# Designing a nanobody against a Parcubacteria Nudix hydrolase domain

The target was a Nudix hydrolase domain-containing protein from the Parcubacteria group, and the sequence used may represent just one domain of it.

Target sequence: MKIRVRAVIVVNGLILLIHRIKEGLEYWVFPGGGVEESDRSPEQALERECLEEIGVVVRVDNVFADEIKEDVAERELFYRCEILSGEVGTGKGPEFQPGSNYKGTYDFQWIPVAELGRYDAKPETIKNKVIEEVT

The binder was a nanobody (VHH) of 120 residues. Numbering ran sequentially along each chain and followed no antibody scheme.

Starting nanobody: EVQLAESGGGLVEPGGSLRLSCAASGRIDDDYAMGWGRQAPGKQRELVATILGPGIKAYVDSVKGRFTISRDNAKNTVYLQMNSLKPEDTAVYYCNAQHVSSRSASGISWGQGTQVTVSS

Here is the predicted structure of the unmutated complex.
Amino acid sequence: MKIRVRAVIVVNGLILLIHRIKEGLEYWVFPGGGVEESDRSPEQALERECLEEIGVVVRVDNVFADEIKEDVAERELFYRCEILSGEVGTGKGPEFQPGSNYKGTYDFQWIPVAELGRYDAKPETIKNKVIEEVT
Amino acid sequence: EVQLAESGGGLVEPGGSLRLSCAASGRIDDDYAMGWGRQAPGKQRELVATILGPGIKAYVDSVKGRFTISRDNAKNTVYLQMNSLKPEDTAVYYCNAQHVSSRSASGISWGQGTQVTVSS
């Protein structure tokens, strides 16, 4: 089972998402990535991903959602996280590494949770859970 | 329990600048996210920017690059520097505060507001 970890980061009613424009499609996704064999836990993997991608140190709090996609043997864990230090946007995204074929935009946006319904944020089920529980 | 008082609003031409201040009545520490919202006539109040601790700053996309939030814990004050102002920035601007343990918008405290008018 492949495990992916995602951060739900909300500060004063604003949620941090990744804004993607790729091949004419515009959508928003939660920061995070795959759990690697060297990671000691899903929480540590998420701490690593937040530092590497976003440039921030986080405390991983509670599980926000746990979605199992049995037909592709994947599990996606969403954790509520709190930023402890760092500066959003100072990390390294995989698409911006030397030698990559860049085909879109990848940047961080703070979006009011109250307005999140107007955004094509994925997965839809998690977007709706944020709107319902955080507002 | 935090009481907030905004100042620094006024009338400015498009492209101009204003600096808003927000004085807090209680001690503000790093356990508070402080921020600004605004309400244009006939519209709902919207969040604009927030600061948590001395260095974690968040901006909605419509003001990113033009507005800068900052705080001075010694003066118990939060600032919003607004540059390159546009007519659509016209609104009453409200300071807000939320303790980091709060989980919902109902836990946000709001000030009384200060009017910003951007008019050609």
């Amino acid at each position: 089972m492949k495990i992916r970890v995602r951060a739900v980061i909300v500060v004063n009613g604003l949620i941090l998402l990744i804004h993607r424009i790729k091949e004419g499609l515009e959508y928003w996704v939660f920061p995070g990535g795959g759990v690697e064999e060297s990671d000691r836990s899903p929480e540590q993997a998420l701490e690593r991903e937040c530092l590497e991608e976003i440039g921030v140190v986080v405390r991983v709090d509670n599980v926000f959602a746990d979605e199992i996609k049995e037909d592709v043997a994947e599990r996606e864990l969403f954790y509520r996280c709190e930023i402890l230090s760092g500066e959003v946007g100072t990390g390294k995204g995989p698409e911006f590494q030397p030698g990559s074929n860049y085909k879109g935009t990848y940047d961080f946006q703070w979006i009011p949770v109250a307005e999140l319904g107007r955004y094509d944020a994925k997965p839809e089920t998690i977007k709706n859970k944020v709107i319902e529980e955080v507002t | 329990e935090v009481q907030l008082a905004e100042s620094g609003g006024g009338l400015v031409e498009p492209g101009g600048s204003l600096r808003l201040s927000c004085a807090a009545s209680g001690r503000i520490d790093d356990d508070y996210a402080m921020g600004w919202g605004r309400q244009a006539p006939g519209k709902q109040r919207e969040l604009v920017a927030t600061i948590l601790g001395p260095g974690i700053k968040a901006y909605v996309d419509s003001v990113k690059g033009r507005f800068t939030i900052s705080r001075d814990n010694a003066k118990n004050t939060v600032y919003l520097q607004m540059n390159s102002l546009k007519p659509e920035d016209t609104a009453v601007y409200y300071c807000n505060a939320q303790h980091v343990s709060s989980r919902s918008a109902s836990g946000i405290s709001w000030g009384q507001g200060t009017q910003v008018t951007v008019s050609s």

The site comprised the target's Asn12–Gly13 loop, the strand residues Val11, Leu14, Ile83, Gln109 and Trp110, and the surrounding surface. The starting nanobody met it with all three CDRs and part of its framework.

Nothing was tested at the bench: all structures and changes in binding came from computation. In each round, a script made one or two substitutions in the incumbent, the best design up to that point, and the variant was compared with it.

## Round 1: Ala33Leu

Ala33Leu, in CDR1, sharply reduced predicted binding. The alanine's methyl group had rested against the target's Asn12, whereas the leucine variant could not be placed reliably on the target. The space beside Asn12 was probably too tight for three more carbons, and alanine was retained.

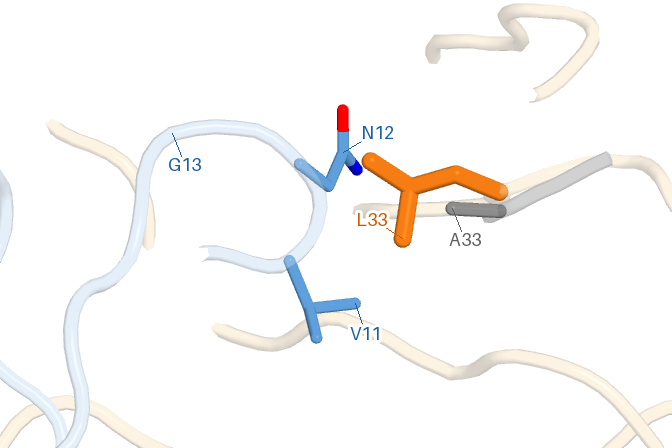
Ala33Leu laid onto the incumbent's pose near target Val11, Asn12 and Gly13, with the old side chain gray, the new one orange and target residues blue. Throughout, dashed lines are the polar contacts of just the one model drawn; the text follows the consensus of the predictions, so the two can differ.

## Round 2: Leu52Tyr and Ile56Leu

With Leu52Tyr and Ile56Leu together in CDR2, the nanobody was predicted to bind far more weakly. Leu52 had made a hydrophobic contact with the target's Val11, and Ile56 another with its Ile83. No dependable pose emerged for the variant. Either change of shape could have spoiled the fit, and neither was kept.

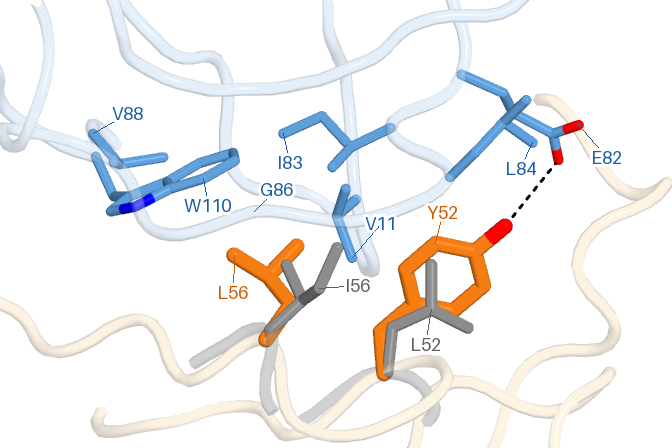
Leu52Tyr and Ile56Leu, with target residues including Val11, Ile83 and Trp110.

## Round 3: Lys57Tyr

Predicted affinity fell steeply with Lys57Tyr in CDR2. The lysine had only grazed the target's Trp110, yet the tyrosine variant had no well-defined binding position. So slight a contact did not explain the loss. Lysine stayed.

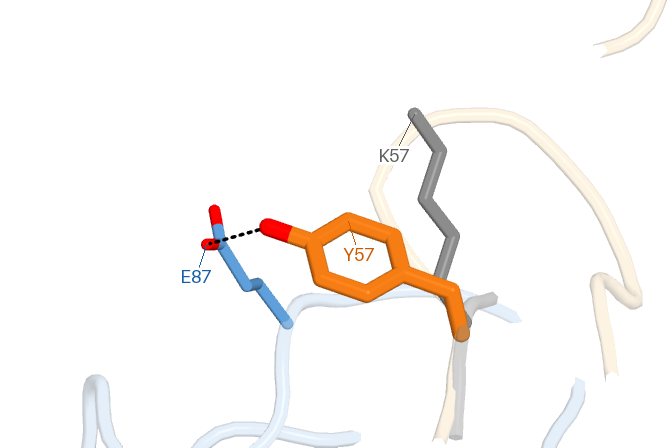
Lys57Tyr, shown with target Glu87.

## Round 4: Gln98His

Gln98His, in CDR3, made predicted binding much weaker. Glutamine had lain against the target's Asn12, and with histidine the model could not settle on a complex. A rigid ring may have been unable to follow the surface as the flexible amide side chain did, so the incumbent stood.

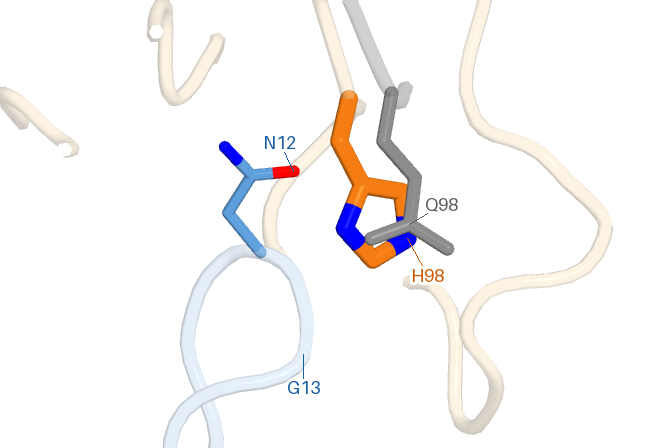
Gln98His beside target Asn12 and Gly13.

## Round 5: Leu52Gly and Ala58Ser

The CDR2 pair Leu52Gly and Ala58Ser caused a large decrease in predicted affinity. Leu52 had covered the target's Val11 and Ala58 had sat against its Trp110, but the variant's placement was uncertain. Glycine removed a hydrophobic side chain while serine added a hydroxyl near an aromatic ring. Either might have been costly, and both were dropped.

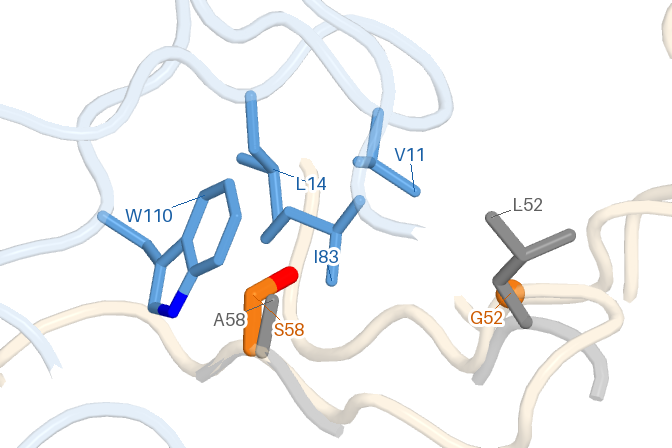
Leu52Gly and Ala58Ser laid onto the incumbent's pose, with target Val11, Leu14, Ile83 and Trp110.

## Round 6: Tyr59Ile

Tyr59Ile, in CDR2, left predicted binding essentially unchanged. Tyrosine and isoleucine alike only brushed the target's Trp110, which suggested that the interface relied little on this side chain. The incumbent kept its tyrosine.

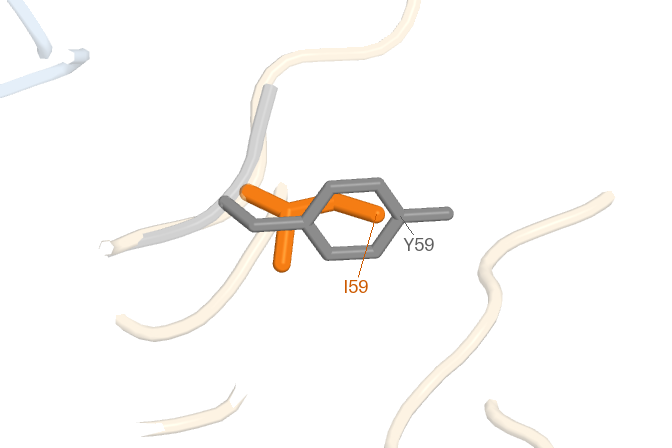
Tyr59Ile, with no target residue near enough to be drawn.

## Round 7: Ser104Lys

With Ser104Lys in CDR3, predicted affinity rose. Serine had made only glancing contact with the target's Val134 and Thr135, whereas lysine formed a hydrogen bond to the backbone of its Glu133. The longer side chain plausibly gave the loop an extra anchor.

Elsewhere, the binder's Arg103 came to lie against the target's Arg80, and the binder's Asp61 approached the target's Asp107. Despite these two like-charge pairings, the variant became the incumbent.

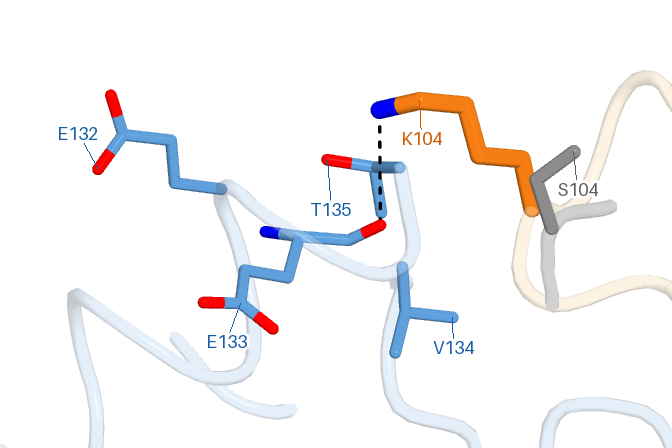
Ser104Lys near target Glu132, Glu133, Val134 and Thr135.

## Round 8: Leu52Ile and Ala105Arg

Predicted binding was greatly reduced by Leu52Ile in CDR2 combined with Ala105Arg in CDR3. Leu52 had touched the target's Val11, and Ala105 had shared a backbone-to-backbone hydrogen bond with its Val134. The variant yielded no trustworthy complex. Altered branching at 52 or a long, charged side chain at 105 could have been responsible, and both were discarded.

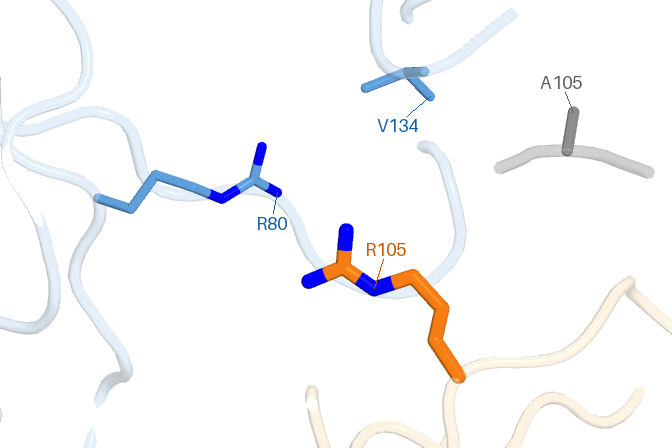
Ala105Arg laid onto the incumbent's pose, with target Arg80 and Val134.

## Round 9: Arg103Trp

The variant with Arg103Trp in CDR3 was predicted to bind more tightly. Arginine had pressed against the target's Arg80, placing two positive charges together. Tryptophan still contacted Arg80 and also reached the target's Val8, Val10, Phe64, Glu133 and Val134. The gain probably came from both relieving repulsion and covering a largely hydrophobic patch with a broad ring.

The binder's Thr50 lost contact with the target's Leu14, and the binder's Asp61 was no longer close to the target's Asp107. Trp103 joined Lys104 in the new incumbent.

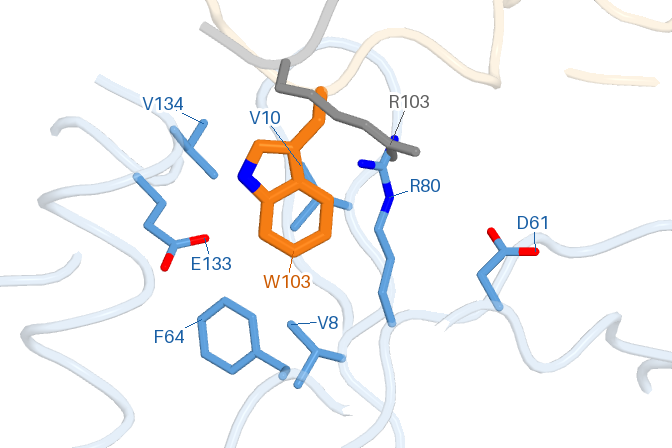
Arg103Trp among target residues including Val8, Val10, Phe64, Arg80 and Val134.

## Round 10: Gly35Ser

Gly35Ser, in CDR1, lowered predicted affinity substantially. Glycine had hardly met the target's Asn12, and serine made a hydrogen bond to it. However, the binder's Thr50 lost both its hydrogen bond and its packing with Asn12, and the binder's Ala33 lost contact too. The new bond apparently displaced a better arrangement, so glycine remained.

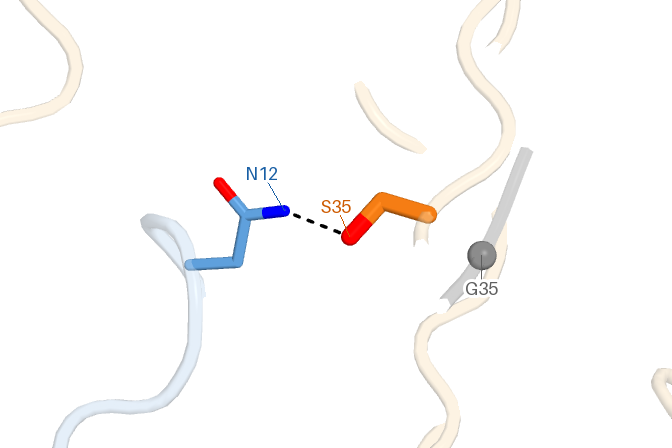
Gly35Ser next to target Asn12.

## Round 11: Ala33Val

Predicted binding was weaker with Ala33Val in CDR1. Alanine had contacted the target's Asn12, and valine reached its Val11 as well. Meanwhile, the binder's Leu52 came away from Val11 and its Gln98 from Asn12. Together with the leucine result in round 1, this suggested that extra bulk at 33 crowded the site. Alanine was kept.

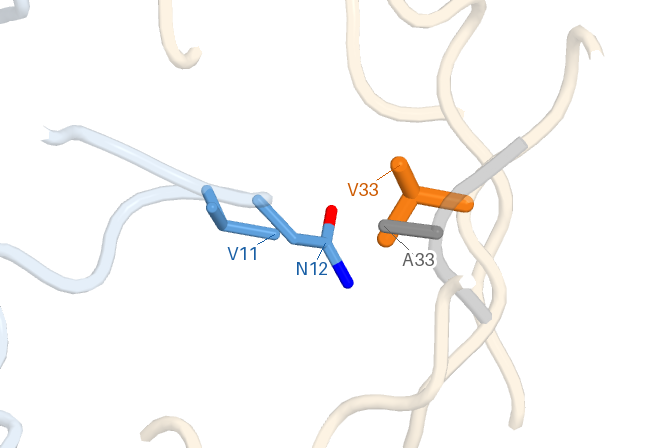
Ala33Val against target Val11 and Asn12.

## Round 12: Gly107Asp

Gly107Asp, in CDR3, made no appreciable difference to predicted affinity. Neither glycine nor aspartate held a lasting contact with the target, so the added charge presumably had little to act on. The substitution was not adopted.

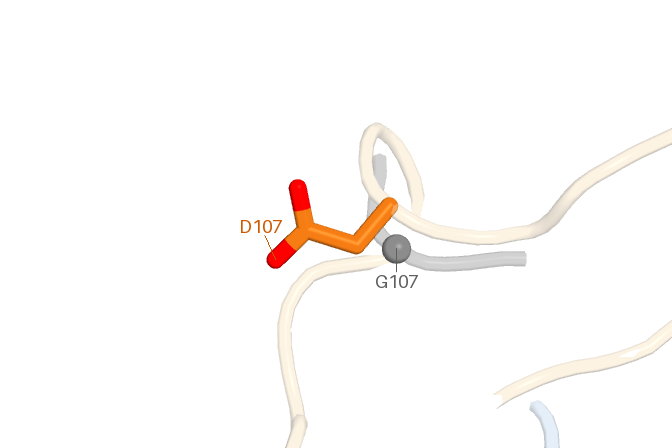
Gly107Asp, with no target residue within drawing range.

## Round 13: Gly55Asp and Ala58Ile

When Gly55Asp and Ala58Ile were combined in CDR2, predicted affinity decreased. Gly55 had skimmed the target's Gly86 and Glu87, while aspartate made no persistent contact. At 58, isoleucine kept alanine's contact with the target's Trp110 and added its Leu14. The binder's Trp103 also lost touch with the target's Glu133.

Aspartate may have been repelled by Glu87, or isoleucine may have been too bulky. The pair could not distinguish these explanations, and the incumbent held.

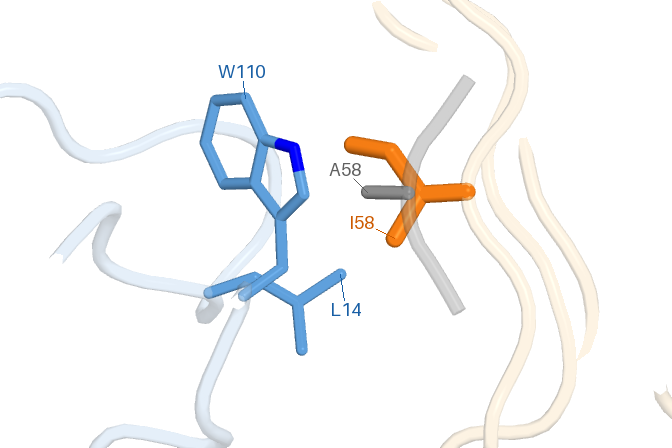
Ala58Ile with target Leu14 and Trp110.

## Round 14: Ala105Ile and Ser106Pro

Ala105Ile and Ser106Pro, neighbors in CDR3, together improved predicted binding. Isoleucine preserved alanine's backbone hydrogen bond with the target's Val134 and added packing against that residue and the target's Gly13. Ser106 had had no stable contact, and proline lightly touched the target's Val134 and Thr135. The binder's Asp61 gained packing with the target's Gln109, while Trp103 lost it with the target's Glu133.

Isoleucine may have filled a nonpolar gap and proline may have stiffened the loop, but neither could be credited alone. Both passed into the new incumbent.

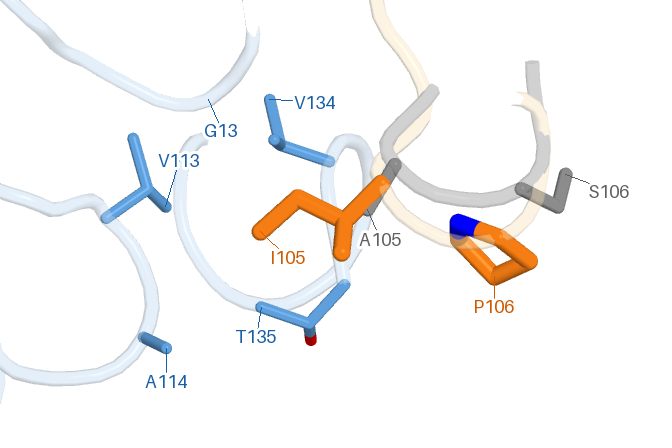
Ala105Ile and Ser106Pro, with target residues including Gly13, Val134 and Thr135.

## Round 15: Ile105Asp

Ile105Asp, in CDR3, was predicted to make the nanobody bind much more weakly. Aspartate retained neither the packing against the target's Gly13 and Val134 nor the backbone hydrogen bond. The binder's Lys104 also lost its bond to the target's Glu133, and the binder's Asp61 its packing with the target's Gln109. A carboxylate is costly to bury against nonpolar surface, which probably loosened this stretch of the loop. Isoleucine stayed.

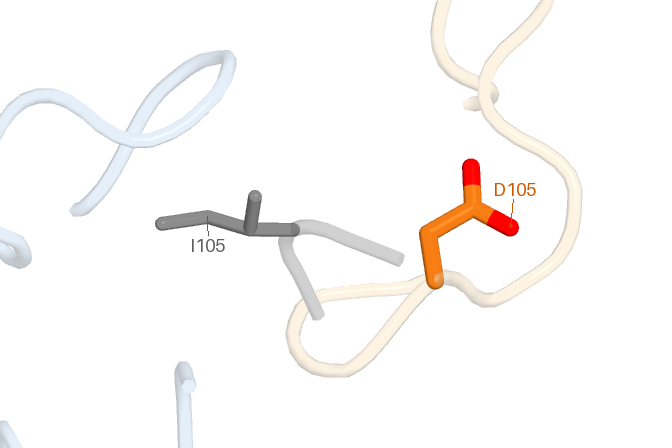
Ile105Asp, with the previous binder laid onto the new pose and no target residue close enough to be drawn.

## Round 16: Ala58Ser and Ile105Thr

A large fall in predicted affinity followed Ala58Ser in CDR2 with Ile105Thr in CDR3. Ala58 had lain against the target's Trp110, and Ile105 against its Gly13 and Val134. The variant could not be positioned with any certainty. Each substitution put a hydroxyl into a nonpolar contact, a plausible cost at either site, and neither was carried forward.

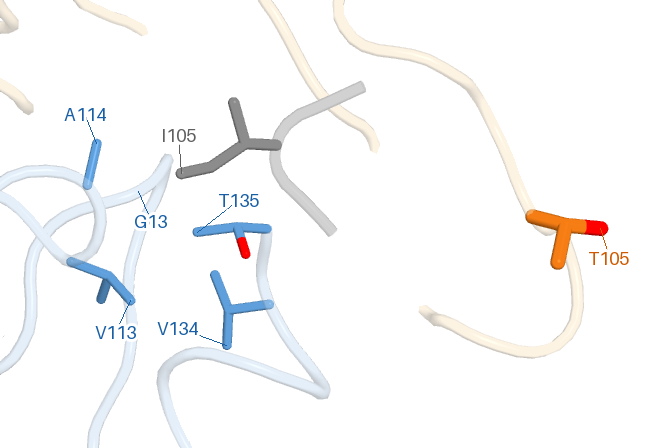
Ile105Thr laid onto the incumbent's pose, with target residues including Gly13, Val134 and Thr135.

## Round 17: Asn96Asp

With Asn96Asp in CDR3, predicted binding was far weaker. Asparagine had formed a hydrogen bond with the target's Asn12, and the aspartate variant found no convincing pose. Although similar in size, aspartate lacks the amide's hydrogen bond donor and carries a charge, either of which could have upset that pairing. Asparagine was retained.

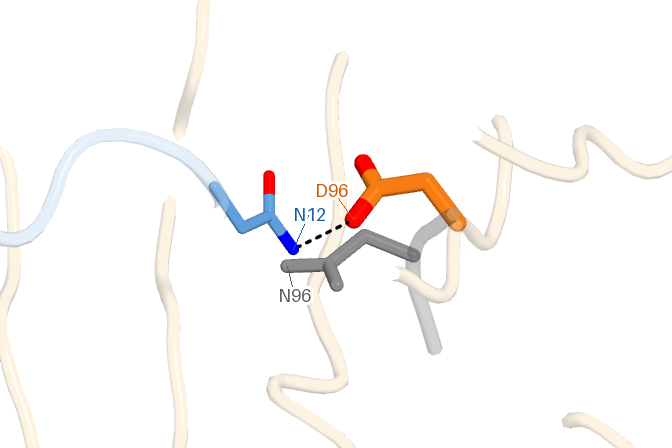
Asn96Asp beside target Asn12.

## The final design and what the target favored

The best design was the incumbent from round 14, carrying Arg103Trp, Ser104Lys, Ala105Ile and Ser106Pro, all in CDR3. It was predicted to bind far more tightly than the starting nanobody, and its interface was modelled with confidence.

Final nanobody: EVQLAESGGGLVEPGGSLRLSCAASGRIDDDYAMGWGRQAPGKQRELVATILGPGIKAYVDSVKGRFTISRDNAKNTVYLQMNSLKPEDTAVYYCNAQHVSSWKIPGISWGQGTQVTVSS

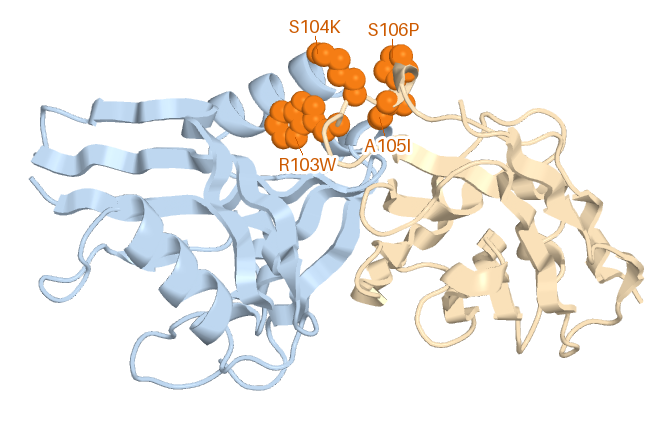
The whole final complex, with the target pale blue, the binder pale orange and the side chains that differ from the start as orange spheres.

The predictions favored preserving the close fit around the target's Asn12. The binder's Thr50 and Asn96 supplied hydrogen bonds there, while Ala33, Gln98 and Ile108 packed against it. The preferred residues were alanine at 33, glycine at 35, a neutral amide at 96 and glutamine at 98. Added bulk or charge was best avoided here, even when it created a new contact.

In CDR2, the predictions favored leaving Leu52, Ile56 and Ala58 on the target's Val11, Ile83 and Trp110, respectively, although these positions were only changed in pairs. Lys57 was also worth keeping, for unclear reasons. Untested framework contacts included Leu47 on the target's Gly13 and Leu14, Val60 on its Pro112, and hydrogen bonds from Asp61 to its Gln109 and from Lys64 to its Phe108 backbone. The single substitutions tried at binder positions 59 and 107 mattered little.

The predicted gains came where CDR3 met the target's hydrophobic patch and C-terminal residues. Position 103 favored a large aromatic ring over a positive charge, covering the target's Val8, Val10, Phe64 and Val134 beside Arg80. Position 104 favored lysine, able to reach the target's Glu133 backbone. Position 105 favored a nonpolar side chain, best of all isoleucine accompanied by Pro106, that kept the backbone bond to the target's Val134. Aspartate was strongly disfavored there, and other charged or polar residues probably were too.